# Which side chains suit *Clostridium* 6-carboxy-5,6,7,8-tetrahydropterin synthase? A minibinder, swap by swap

The target is 6-carboxy-5,6,7,8-tetrahydropterin synthase from *Clostridium*, and the binder is a 64-residue minibinder.

Target sequence: MNTYYKFKFYINGRHSVTFGTNKSNIHPHTWEVVLIMKTKLDEEVNFTIFEKKLEEYFSNYEGKYLNELDEFIDINPTMENMGKILCEDIKALVDDEVLILKKIEISENPMRTYIIETI

Starting binder: SEVEENLRWWRDDVREARARGEPLSRNELAALQNPAAYFQRYFARNGASEESAADLQLILDALQ

Predicted structure:
């Protein structure tokens, strides 16, 4: 039996995306970010401390125009590229915790979700 | 705030739909789900101006 924890966060921000020579207008999204995590070995999880750590991480995006953030200066801030950056950052953020990131899901609305499974 | 300014984007979408007299499409309703959830929590923690509270209520009413 495999067991997992699911955590849900939101990013309320704005972005502009470029395809070829066309750049979209600046527009907002509330991105839903779901993290699927597994405990390393029957260890206890302090969810309050862990969730605060993640909330602090996500607060760096709150209300931001993503294109002006350092990580997006040279990276088109699509949902897919956001997901990849979040995946790498959160893997590093939880590396010394009792939880392991197994999957990240990011969506601009419930009808379409981009999913990254870690190895 | 910049966070609260984003809410007006979705409020304007709802206002335009009401002006047409048509129900919101499936895609339009889907686009409201994440903002509605976010701003309910955001304003529970931070409070809302009268304008922001009315804007959120307009969106919540559209989702019923």
């Amino acid at each position: 039996m495999n067991t997992y924890y699911k955590f849900k966060f939101y990013i309320n921000g704005r972005h502009s995306v470029t395809f070829g020579t066309n750049k979209s207008n600046i527009h907002p999204h509330t991105w839903e970010v779901v993290l699927i995590m597994k405990t390393k070995l029957d260890e206890e999880v302090n969810f309050t401390i862990f969730e605060k750590k993640l909330e602090e991480y996500f607060s760096n995006y709150e209300g931001k125009y993503l294109n002006e953030l350092d990580e997006f200066i040279d990276i088109n801030p699509t949902m897919e590229n956001m997901g990849k950056i979040l995946c790498e950052d959160i893997k590093a953020l939880v590396d010394d915790e009792v939880l392991i990131l197994k999957k990240i899901e990011i969506s601009e609305n419930p009808m379409r979700t981009y999913i990254i499974e870690t190895i | 705030s910049e966070v609260e300014e984003n809410l007006r984007w979705w409020r304007d979408d709802v206002r335009e739909a009401r002006a047409r007299g048509e129900p919101l499409s499936r895609n339009e309703l889907a686009a409201l789900q994440n903002p509605a959830a976010y701003f309910q929590r955001y304003f529970a923690r931070n409070g809302a101006s009268e304008e922001s509270a009315a804007d959120l209520q307009l969106i919540l009413d559209a989702l019923q």

Structures and outcomes here are all computed, not measured: the effect of each swap is inferred from how a structure prediction model scores the interface.

## Binder positions 30 and 9

The first candidate is A30L. For the binder carrying it, the predicted association with the target is disfavored relative to the current lead, which at this point is the starting design. Ala30 sits on the binder's helix 2 and packs against Asn109 and Met111 in a target loop. With Leu there, the model gives no pose clear enough to read new contacts from. My inference is that the extra bulk is hard to fit where a methyl group sat snugly. The lead stays as it was.

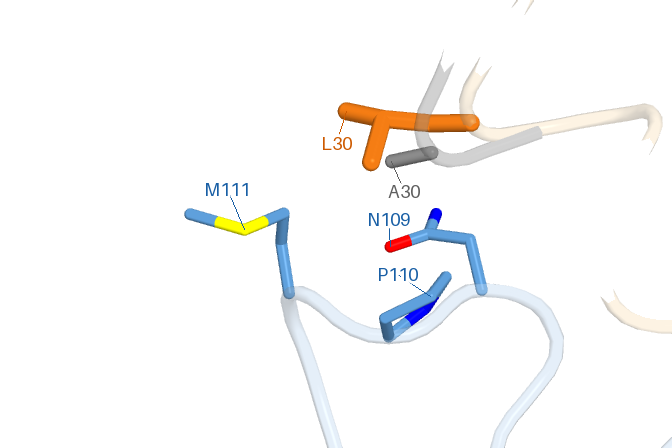
A30L, with the old side chain in gray, the new one in orange and target residues Asn109, Pro110 and Met111 in blue. These views use one predicted model apiece and draw its polar contacts as dashes; only those that persist from model to model count as bonds in the text.

Next is W9F, on helix 1. The change seems to do nothing in the prediction. Trp9 lies against the target's His27 and Pro28; the smaller Phe keeps Pro28 but loses His27. Since the predicted result barely moves, an aromatic ring on Pro28 is probably enough here. With no gain to bank, Trp9 stays.

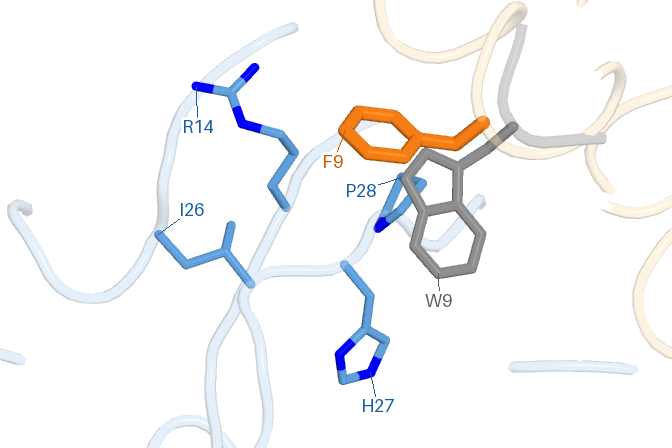
W9F, shown with target residues Arg14, Ile26, His27 and Pro28.

## The start of helix 1

Now E2Q, near the binder's N-terminus. E2Q appears to improve predicted binding to the target, so it is carried forward. Glu2 only grazes the target's Arg14 and Gly63, while Gln2 settles against both. Giving up a negative charge next to an arginine looks like a poor trade on paper, so the fuller contact is the likelier reason for the gain.

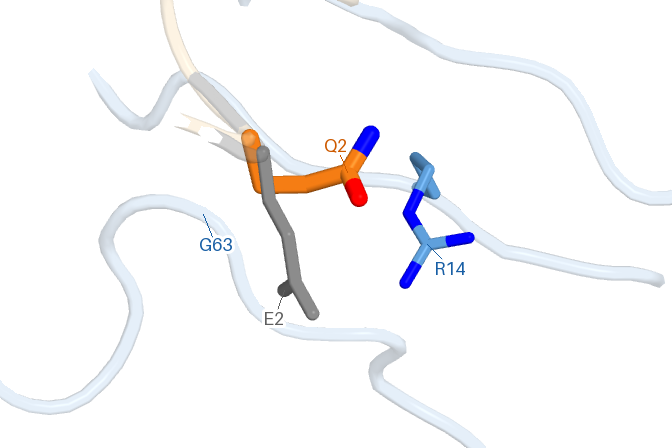
E2Q, shown with target residues Arg14 and Gly63.

One turn along the same helix comes N6S. All told, the N6S variant is predicted to bind the target more weakly. In the current lead, Asn6 hydrogen-bonds to the target's Asn12 and packs on Arg14 and Pro28. Ser6 keeps only a packing contact with Asn12. The neighbors shift too: Gln2 loses Arg14 and Gly63, and Trp9 leaves His27 for Gly13, Arg14 and Gly63. Serine is polar but shorter, so it probably can't cover the same ground. Asn6 stays.

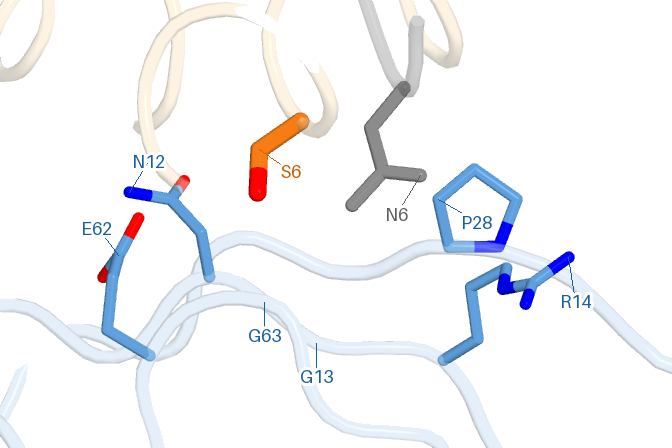
N6S, shown with target residues Asn12, Gly13, Arg14, Pro28, Glu62 and Gly63.

## Tyr38 and Arg41 on helix 2

The next candidate is Y38N. For the binder carrying it, the predicted association with the target is strongly disfavored against the current lead. Tyr38 is a busy residue: it packs on the target's Tyr10, Asn12, Thr30 and Glu62, and also hydrogen-bonds to Glu62. The Asn38 version has no pose worth trusting, so its contacts can't be compared. Losing a large aromatic ring from the middle of that group is the likely problem. The lead doesn't change.

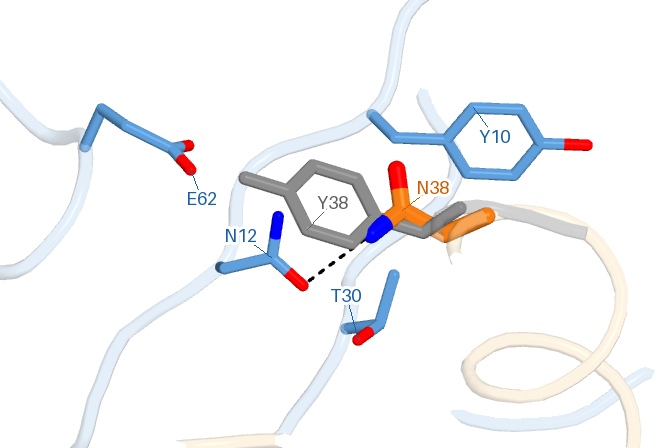
Y38N, shown with target residues Tyr10, Asn12, Thr30 and Glu62.

R41F comes next, and the change seems to hurt, again by prediction. Arg41 forms a salt bridge with Glu55, on a target helix. Phe41 finds no lasting contact with the target, and being uncharged it can't replace the salt bridge, which probably explains much of the loss. There is some reshuffling on helix 1: Glu5 picks up a salt bridge with the target's Arg14 and Asn6 packs on Asn12, but Gln2 and Asn6 both come off Arg14. Arg41 is kept.

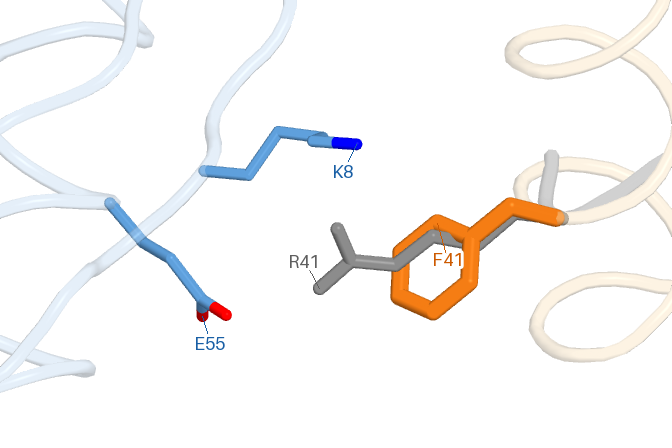
R41F, shown with target residues Lys8 and Glu55.

Back to position 38 with a gentler candidate, Y38F. It appears to impair predicted binding to the target, though less severely than Y38N. Phe38 still packs on Tyr10 and Asn12, but it loses Thr30 and everything it had with Glu62, hydrogen bond included. Asn6 now hydrogen-bonds to Glu62 instead of Asn12, Gln2 and Asn6 lose Arg14, and Trp9 gains Gly13. Phe is Tyr without the hydroxyl, so that one polar group seems to matter here, on top of the ring. Tyr38 remains in the lead.

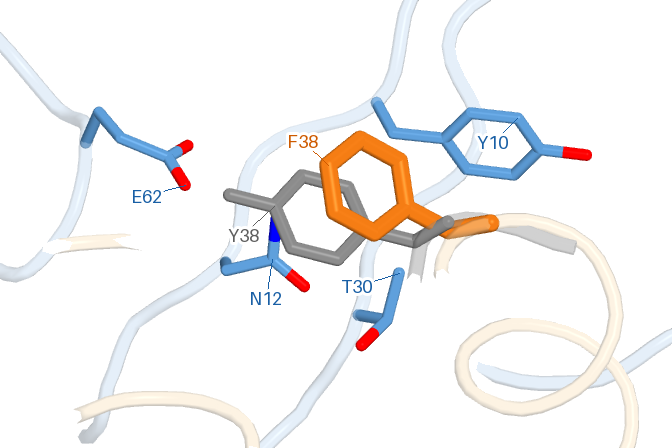
Y38F, shown with target residues Tyr10, Asn12, Thr30 and Glu62.

## Helix 2, from Asn27 to Arg45

The N27S variant, all told, is predicted to bind the target no differently. Asn27 only brushes the target's Met111, and Ser27 does the same, so there was little to lose at this position. The model does drop two hydrogen bonds elsewhere, from the side chain of Asn34 to the target backbone at Ser107 and Glu108, without a visible penalty. The lead is unchanged.

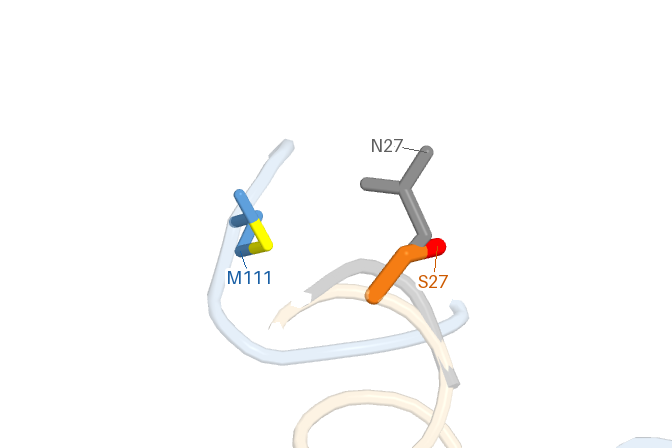
N27S, shown with target residue Met111.

Then A37P. For the binder carrying it, the predicted association with the target is favored over the current lead, and it becomes the new one. The contacts don't explain why. Ala37 barely reaches the target's Tyr10, Pro37 barely reaches it either, and Phe39 even loses its packing on Asn12. Proline inside a helix is usually a risk, so this is a result to accept with some caution rather than turn into a rule.

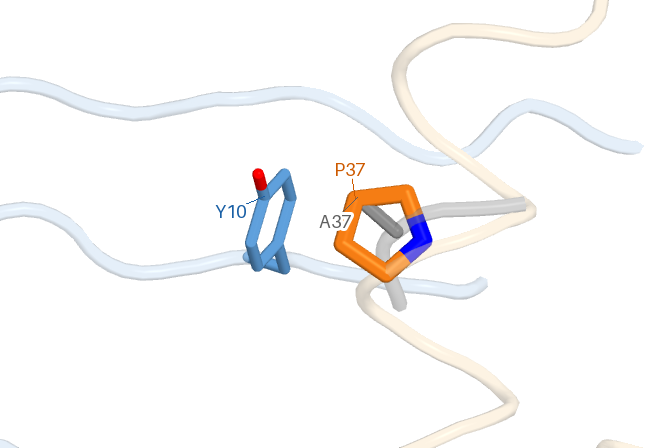
A37P, shown with target residue Tyr10.

On top of that lead comes N34P. The change seems to hurt, and the predicted drop is large. Asn34 packs on the target's Tyr10 and Thr30, and its side chain hydrogen-bonds to the backbone of Thr30, Ser107 and Glu108. Pro34 packs on Thr30 and Pro110 but has no side-chain group to make those bonds, which is the likeliest reason for the fall. On helix 1, Gln2 loses Arg14, Val3 loses Glu62, and Asn6 trades its hydrogen bond to Asn12 for packing, while Trp9 gains Arg14. Asn34 stays.

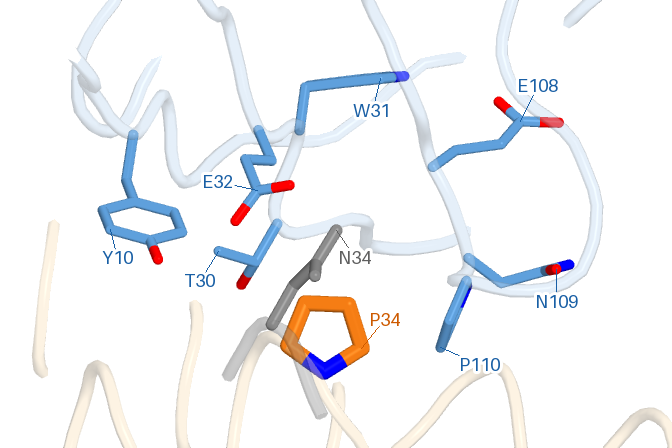
N34P, shown with target residues Tyr10, Thr30, Trp31, Glu32, Glu108, Asn109 and Pro110.

R45M, further down the helix, appears to impair predicted binding to the target. Arg45 is only just in reach of the target's Glu55 in the current lead, and Met45 has no steady contact at all. Swapping a positive charge near a glutamate for a neutral side chain plausibly costs something. The helix 1 changes are the same as for N34P, with one addition: Trp10 gains a hydrogen bond to Thr30. Arg45 is retained.

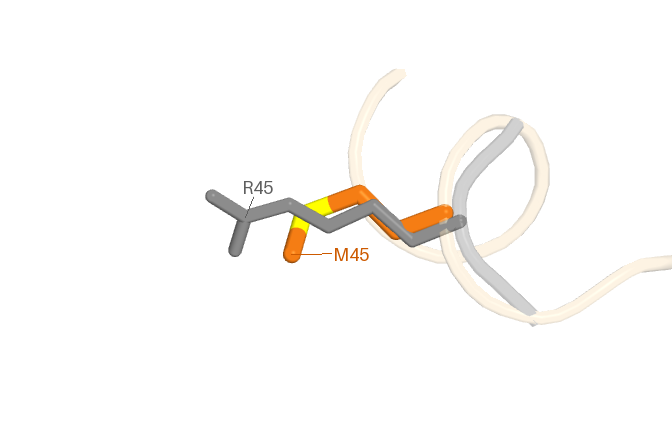
R45M, with the old binder laid onto the new pose; no target residue is close enough to be drawn.

## From Gln33 to Arg26 and Pro35

Q33R is next, and all told this variant is predicted to bind the target no differently. Gln33 packs on the target's Pro110, and so does Arg33. The added charge seems to find nothing to gain or offend. Gln33 stays by default.

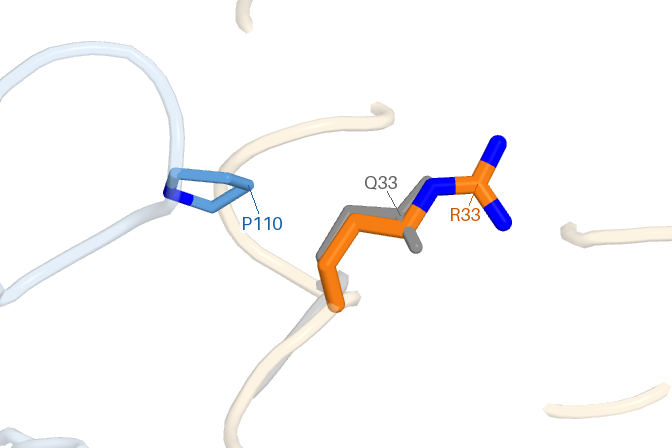
Q33R, shown with target residue Pro110.

For the binder carrying R26K, the predicted association with the target is on par with the current lead. Arg and Lys both pack on the target's Met111, and both are long and positively charged, so the match makes sense. The model also loses the hydrogen bond between Asn6 and the target's Asn12, with no clear effect on the outcome. Arg26 is left in place.

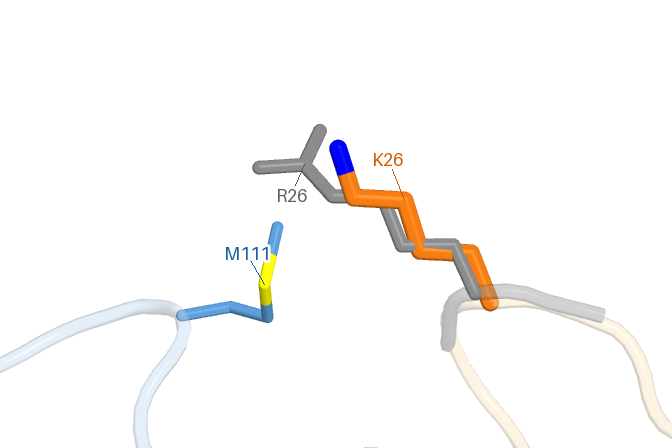
R26K, shown with target residue Met111.

P35W is a much bigger change in size, and it seems to hurt badly in the prediction. Pro35 packs on the target's Thr30. With Trp35 the model can't settle on a reliable pose, so there are no new contacts to interpret; the likely trouble is fitting a large side chain where a compact one sat. Pro35 stays in the lead.

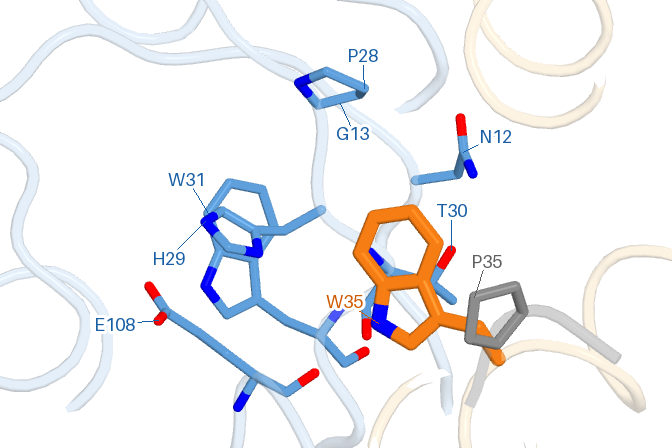
P35W, laid onto the earlier design's pose, with target residues Asn12, Gly13, Pro28, His29, Thr30, Trp31 and Glu108.

## Asn34, Gln33 and Phe39

Position 34 returns with N34M, which appears to impair predicted binding to the target, and by a wide margin. This one is instructive, because Met34 touches more residues than Asn34 does: Thr30, Glu32, Glu108, Asn109 and Pro110. What it lacks is the set of hydrogen bonds to the target backbone, and greasy contact doesn't seem to make up for them. Helix 1 shifts just as it did with N34P. Asn34 holds its place.

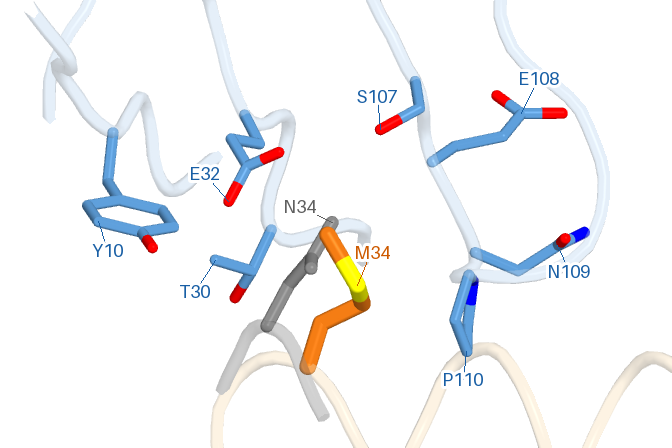
N34M, shown with target residues Tyr10, Thr30, Glu32, Ser107, Glu108, Asn109 and Pro110.

Q33M, all told, gives a variant predicted to bind the target no differently. Met33 packs on Pro110, just as Gln33 and Arg33 do. Neutral polar, charged or greasy, a side chain that can lie on that proline seems to be sufficient. The lead carries on with Gln33.

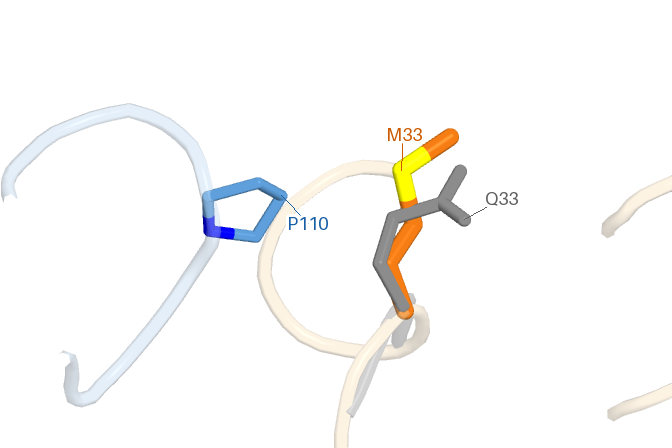
Q33M, shown with target residue Pro110.

For the binder carrying F39Y, the predicted association with the target is strongly favored over the current lead, and the swap is kept. Phe39 barely meets the target's Asn12, whereas Tyr39 hydrogen-bonds to it. The ring is retained and a hydroxyl is added next to a polar residue, so the new bond is the natural explanation.

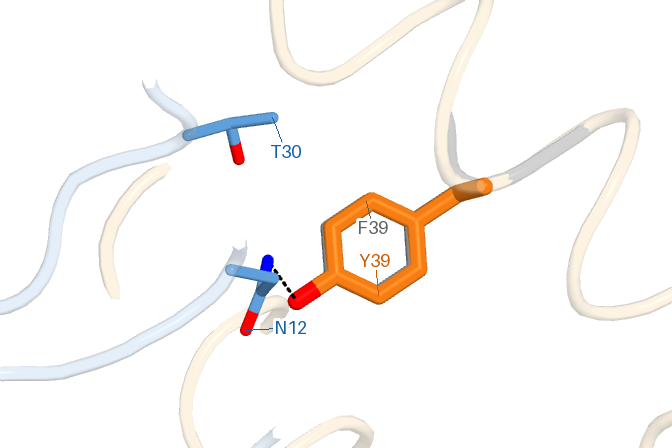
F39Y, shown with target residues Asn12 and Thr30.

That makes the best design the one carrying E2Q, A37P and F39Y together, predicted to be far better than the starting binder.

Final binder: SQVEENLRWWRDDVREARARGEPLSRNELAALQNPAPYYQRYFARNGASEESAADLQLILDALQ

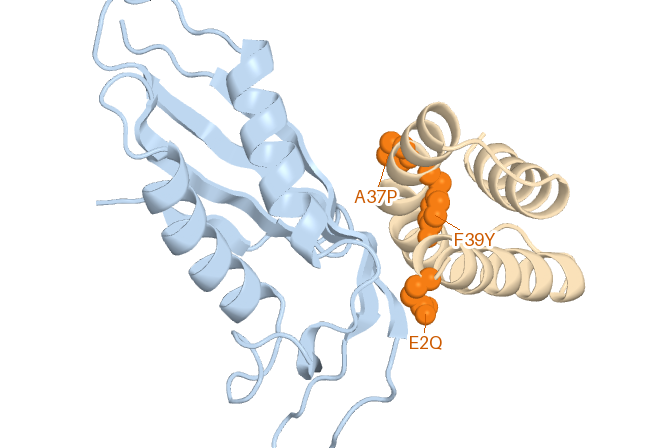
The whole final complex, with the target in pale blue, the binder in pale orange and the side chains that differ from the start as orange spheres.

## What this target wants from a binder

The predictions favor a helix 2 that brings polar groups to the target's strands. Position 34 wants Asn: both replacements lost its hydrogen bonds to the target backbone and fell far behind, although the N27S model suggests not every one of those bonds is essential. Position 38 wants Tyr, with both ring and hydroxyl, facing Tyr10, Asn12, Thr30 and Glu62. Position 39 also favors Tyr, for Asn12.

Near the target's Glu55, the predictions favor keeping Arg at 41 and 45; neutral replacements did worse at each. On helix 1, Gln at 2 and Asn at 6 look best around Asn12, Arg14 and Gly63, though the neighbors moved as well when Asn6 was changed.

Keep positions 30 and 35 compact, since Leu and Trp respectively fared poorly there. Positions 9, 26, 27 and 33 tolerated the few swaps tried: an aromatic at 9, a long positive side chain at 26, a small polar one at 27, and almost anything that can rest on Pro110 at 33. Pro37 is favored too, but for reasons the contacts leave open.

The main thing to avoid is trading a specific hydrogen bond or salt bridge for greasy surface. N34M made more contacts and was still predicted to be much worse.